# Side-chain chemistry at the interface of a minibinder with TusB

The site addressed here on TusB from *Sodalis glossinidius* posed a mixed chemical problem. Aromatic and aliphatic side chains lay among hydroxyl groups, carboxylates and arginines, so a binder had to cover nonpolar surface while accommodating groups that are costly to remove from water.

Target sequence: MLYTLSRSPYACDLAALLRIAQHGDDLLLLSDGVIAGLTGSPAACALGASPLTLHALENDIVARGLSAHLSPNIAIISYTDFVRLTEKQPQQMAW

Starting sequence of the 93-residue helical minibinder: SLREIRERLEELERFAGLIEDEELRRATLSHTRQVRELVAGANERLQRRILTVLNVVVVRFSDAKRAGTRESWRMAVDAFAEILGNLKRVAAN

The two are predicted to dock like this:
């Protein structure tokens, strides 16, 4: 499954996502959702302990000035990389 | 599903109606038309990929609306163009 998180972890049920996440699932952080990837935050710690493979859109990281603050286990990806993810994970759920 | 794709495209067309810059508005409508053409020839797997892509494009345009600047709209239109170009390459195979 490809999950997308476009809202702040305070505006969604991140715990529910973490309960259903399985190895082989991908999570894309975009828009305000990229704040869930900030190093040292409770959300980033929880995601890092999960079986999810973590990605964040570069455009949203740069737009918020977060390039130096993202957890190192999160891959920063382009739109080209995003379209490639849809090949491996054709089913998607917005969280 | 085809219904969900249609809903996303209609949403993007409504966003286009908010864009004051005629070139950016026209580009958005051209991009939605090109997606409709891809959908017409798409199998179920490609339709799921198109829907996933459109969900992210809708987020770009929602962000642009919230910011309300010409630059924010230009960035959303450019993102749509980049994503559409990648999707066309996939569909051509």
């Amino acid at each position: 499954m490809l999950y997308t998180l476009s809202r702040s972890p305070y505006a969604c049920d991140l715990a529910a996502l973490l309960r259903i996440a399985q190895h082989g699932d991908d999570l894309l952080l975009l828009s305000d959702g990229v704040i869930a990837g900030l190093t040292g935050s409770p959300a980033a710690c929880a995601l890092g302990a999960s079986p999810l493979t973590l990605h964040a859109l570069e455009n949203d990281i740069v737009a918020r000035g977060l390039s130096a603050h993202l957890s190192p286990n999160i891959a920063i990806i382009s739109y080209t990389d995003f379209v490639r993810l849809t090949e491996k994970q054709p089913q998607q759920m917005a969280w | 599903s085809l219904r969900e794709i249609r809903e996303r495209l209609e949403e993007l067309e409504r966003f286009a109606g908010l864009i004051e810059d005629e070139e950016l508005r026209r580009a958005t409508l051209s991009h939605t038309r090109q997606v409709r053409e891809l959908v017409a020839g798409a199998n179920e797997r490609l339709q799921r990929r198109i829907l996933t892509v459109l969900n992210v494009v809708v987020v770009r345009f929602s962000d642009a609306k919230r910011a309300g600047t010409r630059e924010s709209w230009r960035m959303a239109v450019d993102a749509f163009a980049e994503i559409l170009g990648n999707l066309k390459r996939v569909a051509a195979n």

All structures and outcomes were computed, and none was measured at the bench. Each design was compared with the best so far, termed the reference. Initially, the binder met TusB through helices 3 and 4.

## 1. R48W

With R48W, recognition of TusB was predicted to continue essentially unaltered. The arginine, on helix 3, had rested against target P90, and tryptophan reached target Q91 as well. The wider contact brought no evident advantage, and the substitution was set aside.

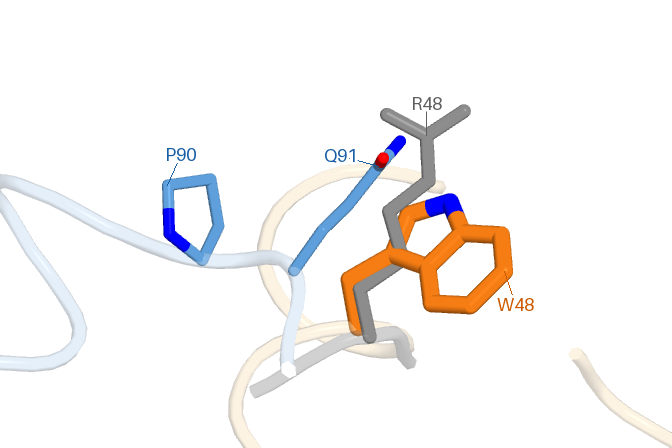
R48W beside target P90 and Q91, with the old side chain in gray, the new in orange and target residues in blue. Dashes in these pictures mark polar contacts in a single prediction; the text counts only contacts that most of the models share.

## 2. M75Y+N86E

M75Y+N86E made predicted binding little different. On helix 4, tyrosine hydrogen-bonded to the backbone of target N59, where methionine had no lasting partner. Glutamate exchanged asparagine's hydrogen bond with target T80 for a salt bridge with target R84, while binder R66 lost its bridge to target D32. These changes may have cancelled, and neither substitution was kept.

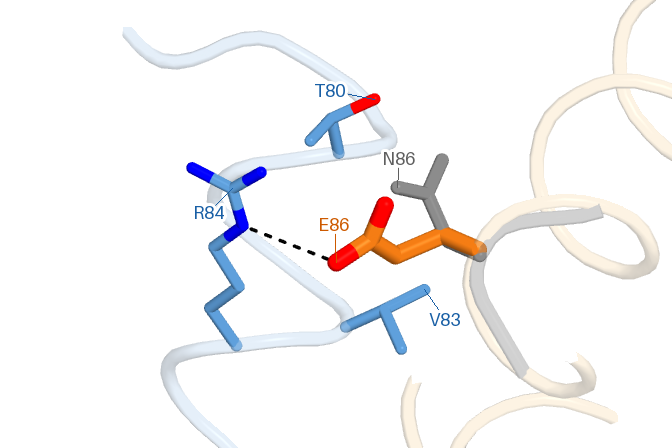
N86E with target T80, V83 and R84.

## 3. N55S

Relative to the reference, N55S made the modelled interaction neither stronger nor weaker. The shorter serine on helix 3 only grazed target Q92, to which asparagine had hydrogen-bonded. That bond appeared dispensable, although a new salt bridge between binder R49 and target E87 may have compensated. The reference stood.

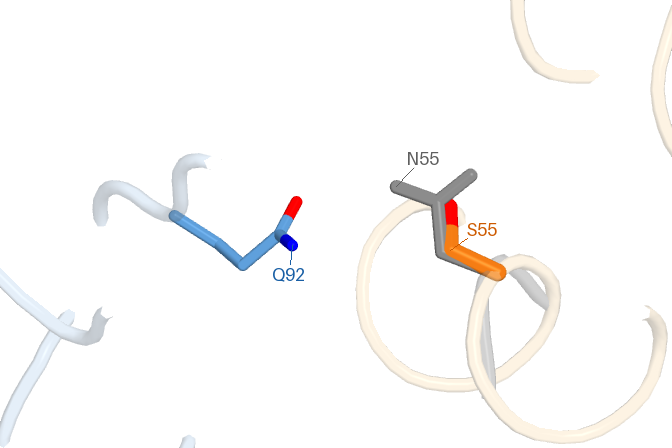
N55S beside target Q92.

## 4. R66E

For R66E, computed binding stayed about level. Arginine on helix 3 had paired with target D32 while lying near the positive target R64, whereas glutamate engaged neither consistently. An attraction and a repulsion were plausibly removed together, and arginine was retained.

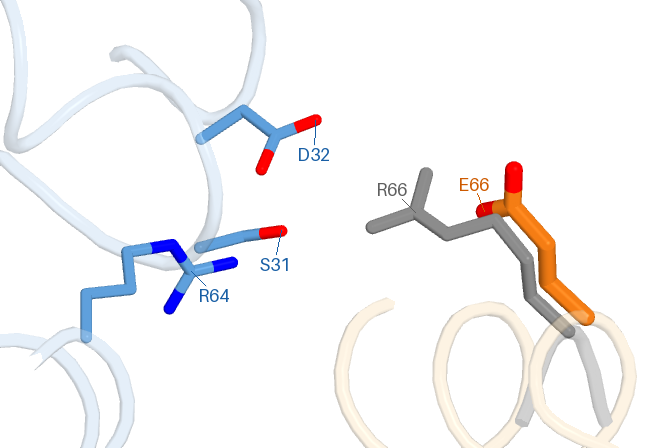
R66E with target S31, D32 and R64.

## 5. R49Y+M75H+L87F

The verdict on R49Y+M75H+L87F was a large predicted loss. Binder R49 had hydrogen-bonded to target T86 and the backbone of target V83, binder L87 had skimmed that valine, and binder M75 had lacked a stable partner. The altered binder could not be placed reliably, so no single substitution could be blamed. All were discarded.

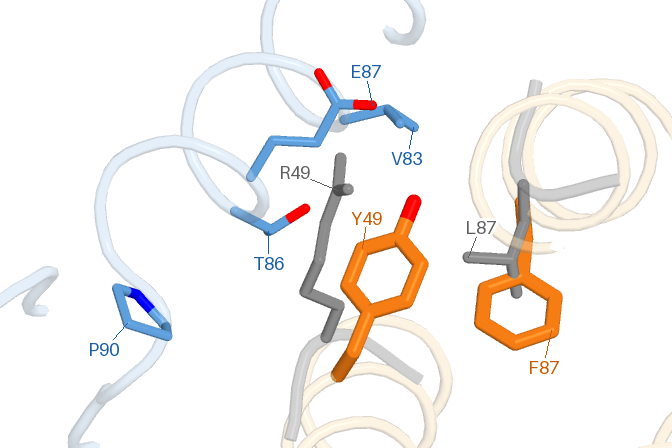
R49Y+L87F with target V83, T86, E87 and P90.

## 6. T52L

With T52L, recognition was predicted to deteriorate. Leucine on helix 3 preserved threonine's contacts with target F82, T86 and Q92 and added target L2, but binder N55 lost its hydrogen bond to target Q92. Since design 3 had tolerated that loss, a bulkier, wholly nonpolar side chain may simply have suited this partly polar spot less well. Threonine stayed.

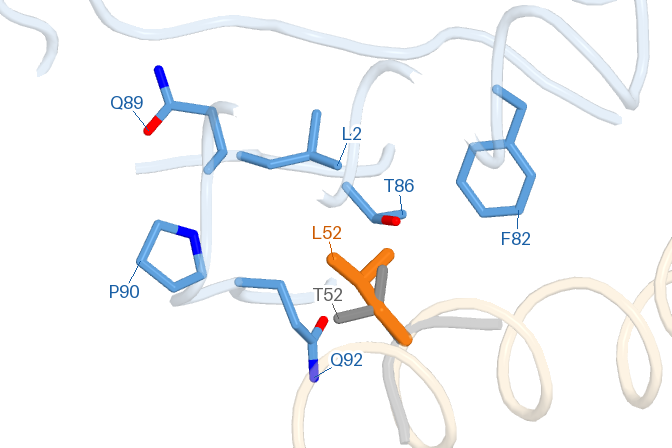
T52L among target L2, F82, T86 and Q92.

## 7. R60K

R60K made predicted binding slightly stronger. Lysine on helix 3 kept the salt bridge to target D60 but gave up arginine's contact with target Y79. The contacts did not explain the small gain. This design became the reference.

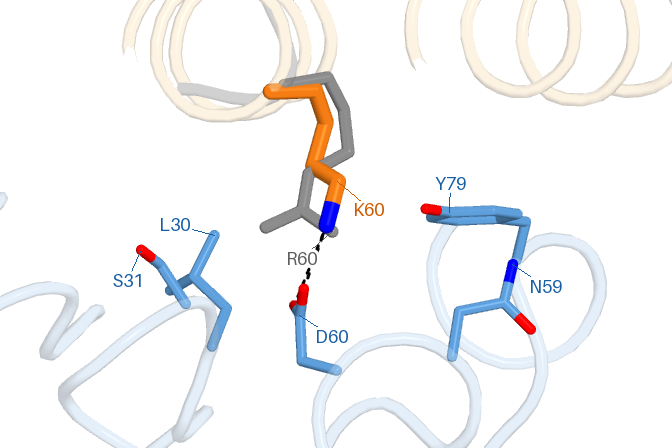
R60K near target N59, D60 and Y79.

## 8. R49P

Relative to the reference, R49P made the modelled interaction far weaker. Proline touched only target T86, forfeiting arginine's hydrogen bonds, and binder R48, N55 and V59 lost contacts too. Because proline lacks a backbone amide hydrogen, it probably disturbed helix 3. It was rejected.

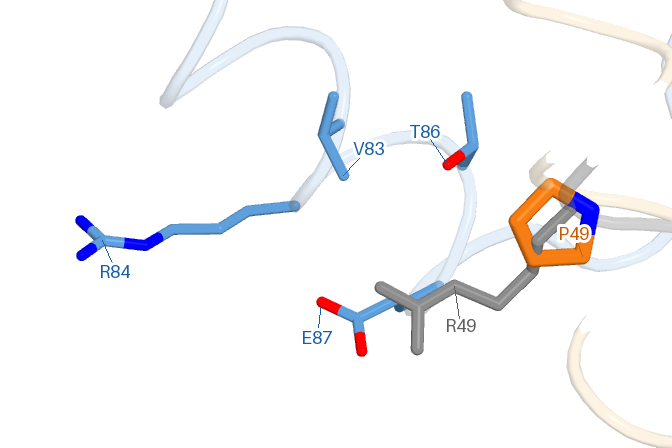
R49P with target V83, R84, T86 and E87.

## 9. V53Y+V56Y+E82W

For V53Y+V56Y+E82W, computed binding fell sharply. Both helix 3 valines had lain against target F82, with binder V56 also meeting target L30, while binder E82 had touched target Y79. No dependable arrangement of the complex emerged. Large rings may have overcrowded a close-fitting patch, though their separate effects were unresolved, and none was kept.

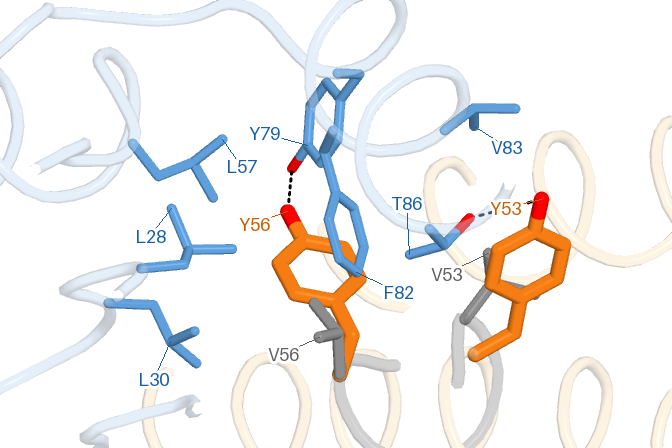
V53Y+V56Y with target L30, L57, Y79 and F82.

## 10. R49I+N86D

The verdict on R49I+N86D was a slight predicted gain. Isoleucine stayed against target T86 and E87 without arginine's hydrogen bonds, suggesting that nonpolar contact sufficed there. Aspartate preserved asparagine's contacts with target T80 and V83. Binder R48 gained a hydrogen bond to the backbone of target P90, and binder T52 replaced N55 in bonding to target Q92. Both substitutions entered the reference, their contributions unseparated by this comparison.

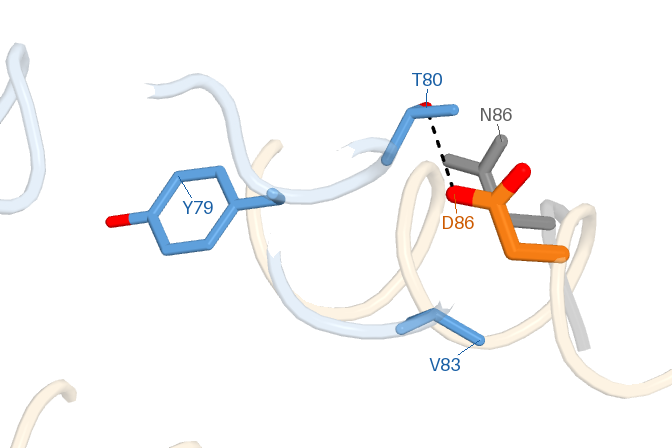
N86D beside target Y79, T80 and V83.

## 11. E82F

With E82F, recognition was expected to deteriorate slightly. Glutamate on helix 4 had leaned on target Y79, but phenylalanine found no persistent partner. Proximity to a tyrosine was apparently insufficient for aromatic stacking, and glutamate remained.

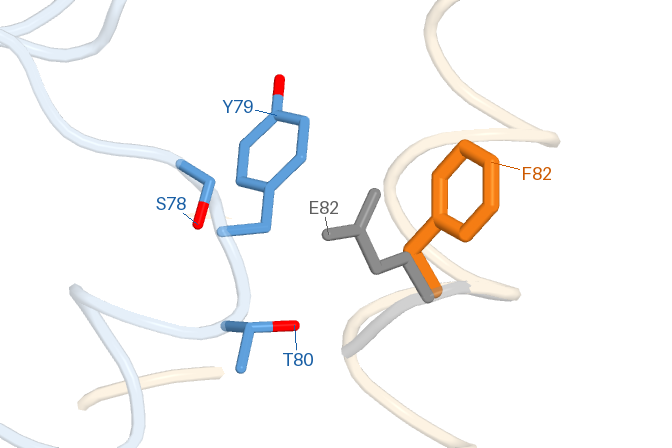
E82F near target S78, Y79 and T80.

## 12. V56I

V56I made predicted binding weaker. Isoleucine maintained valine's contacts with target L30 and F82 and extended to target T4. A penalty for one added methylene group suggested that valine already filled the space beneath helix 3, consistent with design 9. Valine was retained.

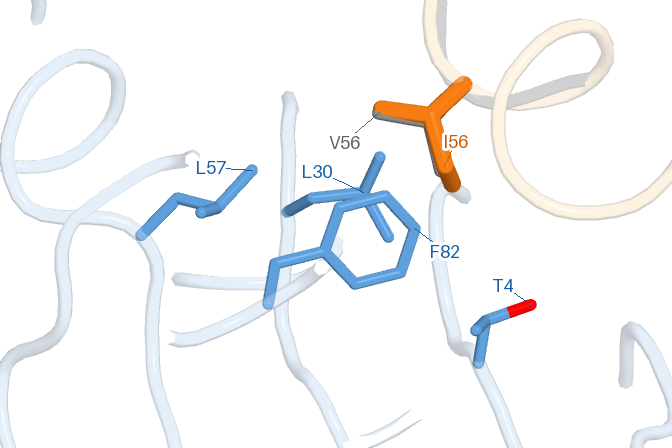
V56I among target T4, L30, L57 and F82.

## 13. I49E+V53Y+V90K

Relative to the reference, I49E+V53Y+V90K made the modelled interaction far weaker. Charges replaced binder I49 and V90, both formerly against target E87, and a large ring replaced the valine facing target F82. The binder's placement became uncertain, and the design was dropped. V53Y, shared with design 9, was a plausible cause but was not isolated.

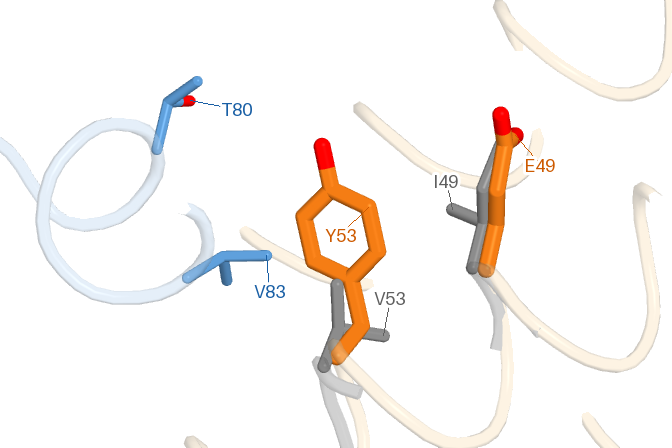
I49E+V53Y near target T80 and V83, with the old binder laid onto the new pose.

## 14. D86N

For D86N, computed binding went up. Restored asparagine made the same contacts with target T80 and V83, while binder E82 gained a hydrogen bond to the target T80 backbone and binder T52 lost its bond to target Q92. A neutral amide may have sat more comfortably one turn from the negative binder E82. This new reference differed from design 7 only by R49I, implying that isoleucine had supplied the gain in design 10.

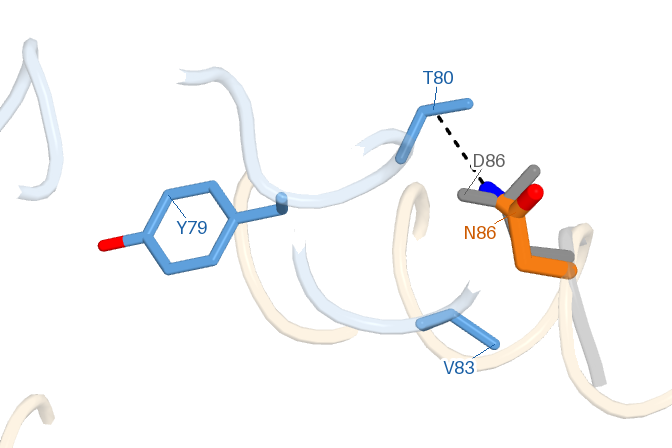
D86N beside target Y79, T80 and V83.

## 15. T52Q+E82I

The predicted verdict on T52Q+E82I was neutral. Glutamine lost threonine's contact with target F82 but formed a backbone hydrogen bond with target Q92. Isoleucine stayed against target Y79 without glutamate's hydrogen bonds to target T80. New bonds from binder R48 to the target backbone at T86 and Q89 may have offset these losses. Neither substitution was adopted.

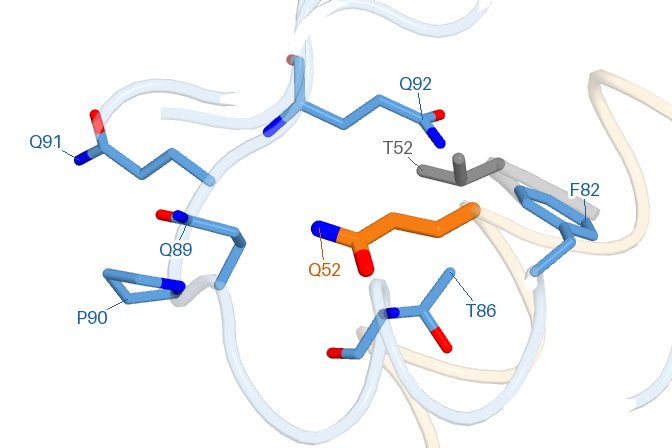
T52Q with target F82, T86, Q89 and Q92.

## 16. K60E+I83L+N93S

With K60E+I83L+N93S, recognition was predicted to improve slightly. Glutamate surrendered lysine's hydrogen bond to target N59 and salt bridge to target D60, placing like charges together, although it touched target Y79. Leucine on helix 4 met target Y79 and F82 as isoleucine had, and the binder's terminal residue remained unengaged. A better leucine fit was conceivable, but the contacts gave no clear explanation. All three were carried forward.

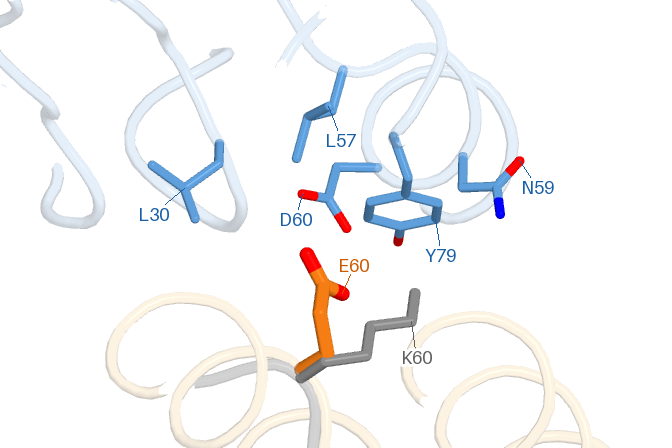
K60E near target N59, D60 and Y79.

## 17. A79Y+R89Y

A79Y+R89Y made predicted binding much weaker. On helix 4, the small alanine had sat against target Y79, and arginine had paired with target E87 near target R84. Crowding or the lost salt bridge could have been responsible, but no trustworthy model of the complex resulted. The reference was unchanged.

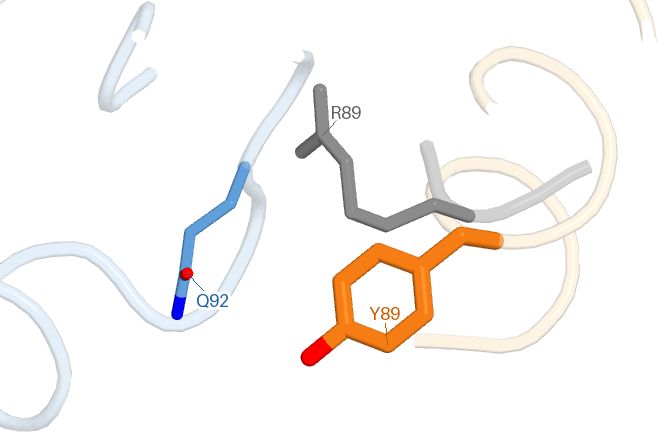
R89Y and target Q92, with the old binder laid onto the new pose.

## 18. V59T+E60K+N86D

Relative to the reference, V59T+E60K+N86D left the modelled interaction about the same. Threonine on helix 3 kept valine's contact with target L30 but not target S6. Lysine regained the bridge to target D60 and hydrogen-bonded to target Y79. Aspartate still bonded to target T80, but binder E82 no longer did, and binder R89 lost its bridge to target E87. Opposing effects may have balanced, and the design was not kept.

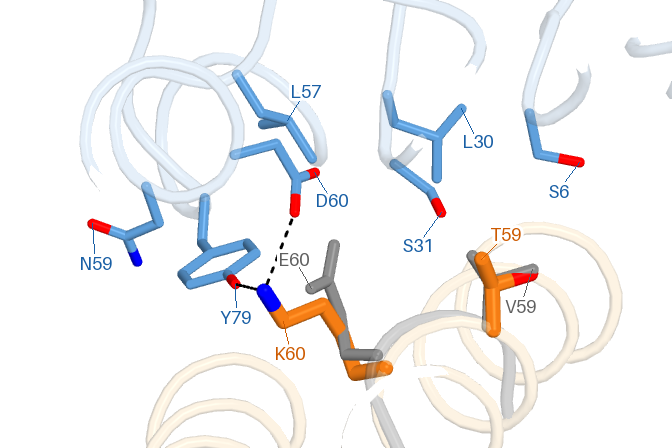
V59T+E60K with target S6, L30, D60 and Y79.

## 19. L29V+R45K+V59I

The predicted verdict on L29V+R45K+V59I was neutral. Binder position 29, on helix 2, made no sustained target contact with either side chain. Lysine merely brushed target E87, whose backbone arginine had hydrogen-bonded, and isoleucine reproduced valine's contacts with target S6 and L30. These conservative changes seemed tolerated together but were not adopted.

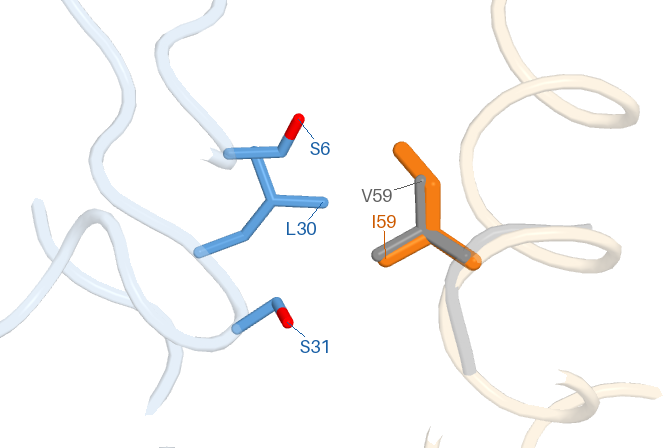
V59I beside target S6, L30 and S31.

## The resulting design and the preferences of TusB

Design 16 was the best overall and was predicted to bind far better than the starting binder, from which it differed by R49I+R60E+I83L+N93S.

Final sequence: SLREIRERLEELERFAGLIEDEELRRATLSHTRQVRELVAGANERLQRIILTVLNVVVVEFSDAKRAGTRESWRMAVDAFAELLGNLKRVAAS

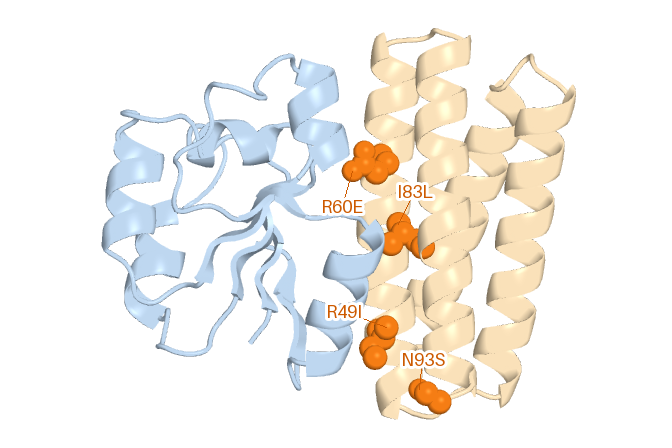
The final complex, with TusB in pale blue, the binder in pale orange and side chains that differ from the start as orange spheres.

The predictions favored a compact nonpolar core, with binder V53 and V56 against target F82, binder V56 and V59 against target L30, and binder A79 and L83 against target Y79. Even isoleucine was disfavored at binder position 56. Every design placing tyrosine at 53, 56 or 79 fared much worse, although each carried other substitutions.

Around that core, the preferred binder residues were isoleucine at 49 against target T86 and E87, threonine rather than leucine at 52, and neutral asparagine rather than aspartate at 86, bonded to target T80. Glutamate at 82 was slightly preferred to phenylalanine. Charge pairing appeared less decisive: binder D63, R66 and R89 bridged to target R64, D32 and E87, respectively, yet reversing the charge at 66 changed little, and position 60 carried either sign in improved designs.

The predictions thus favored small or aliphatic side chains fitted closely around target Y79 and F82, bordered by polar partners for target T80 and Q92. They argued against added bulk in that core and against proline at binder position 49 in helix 3.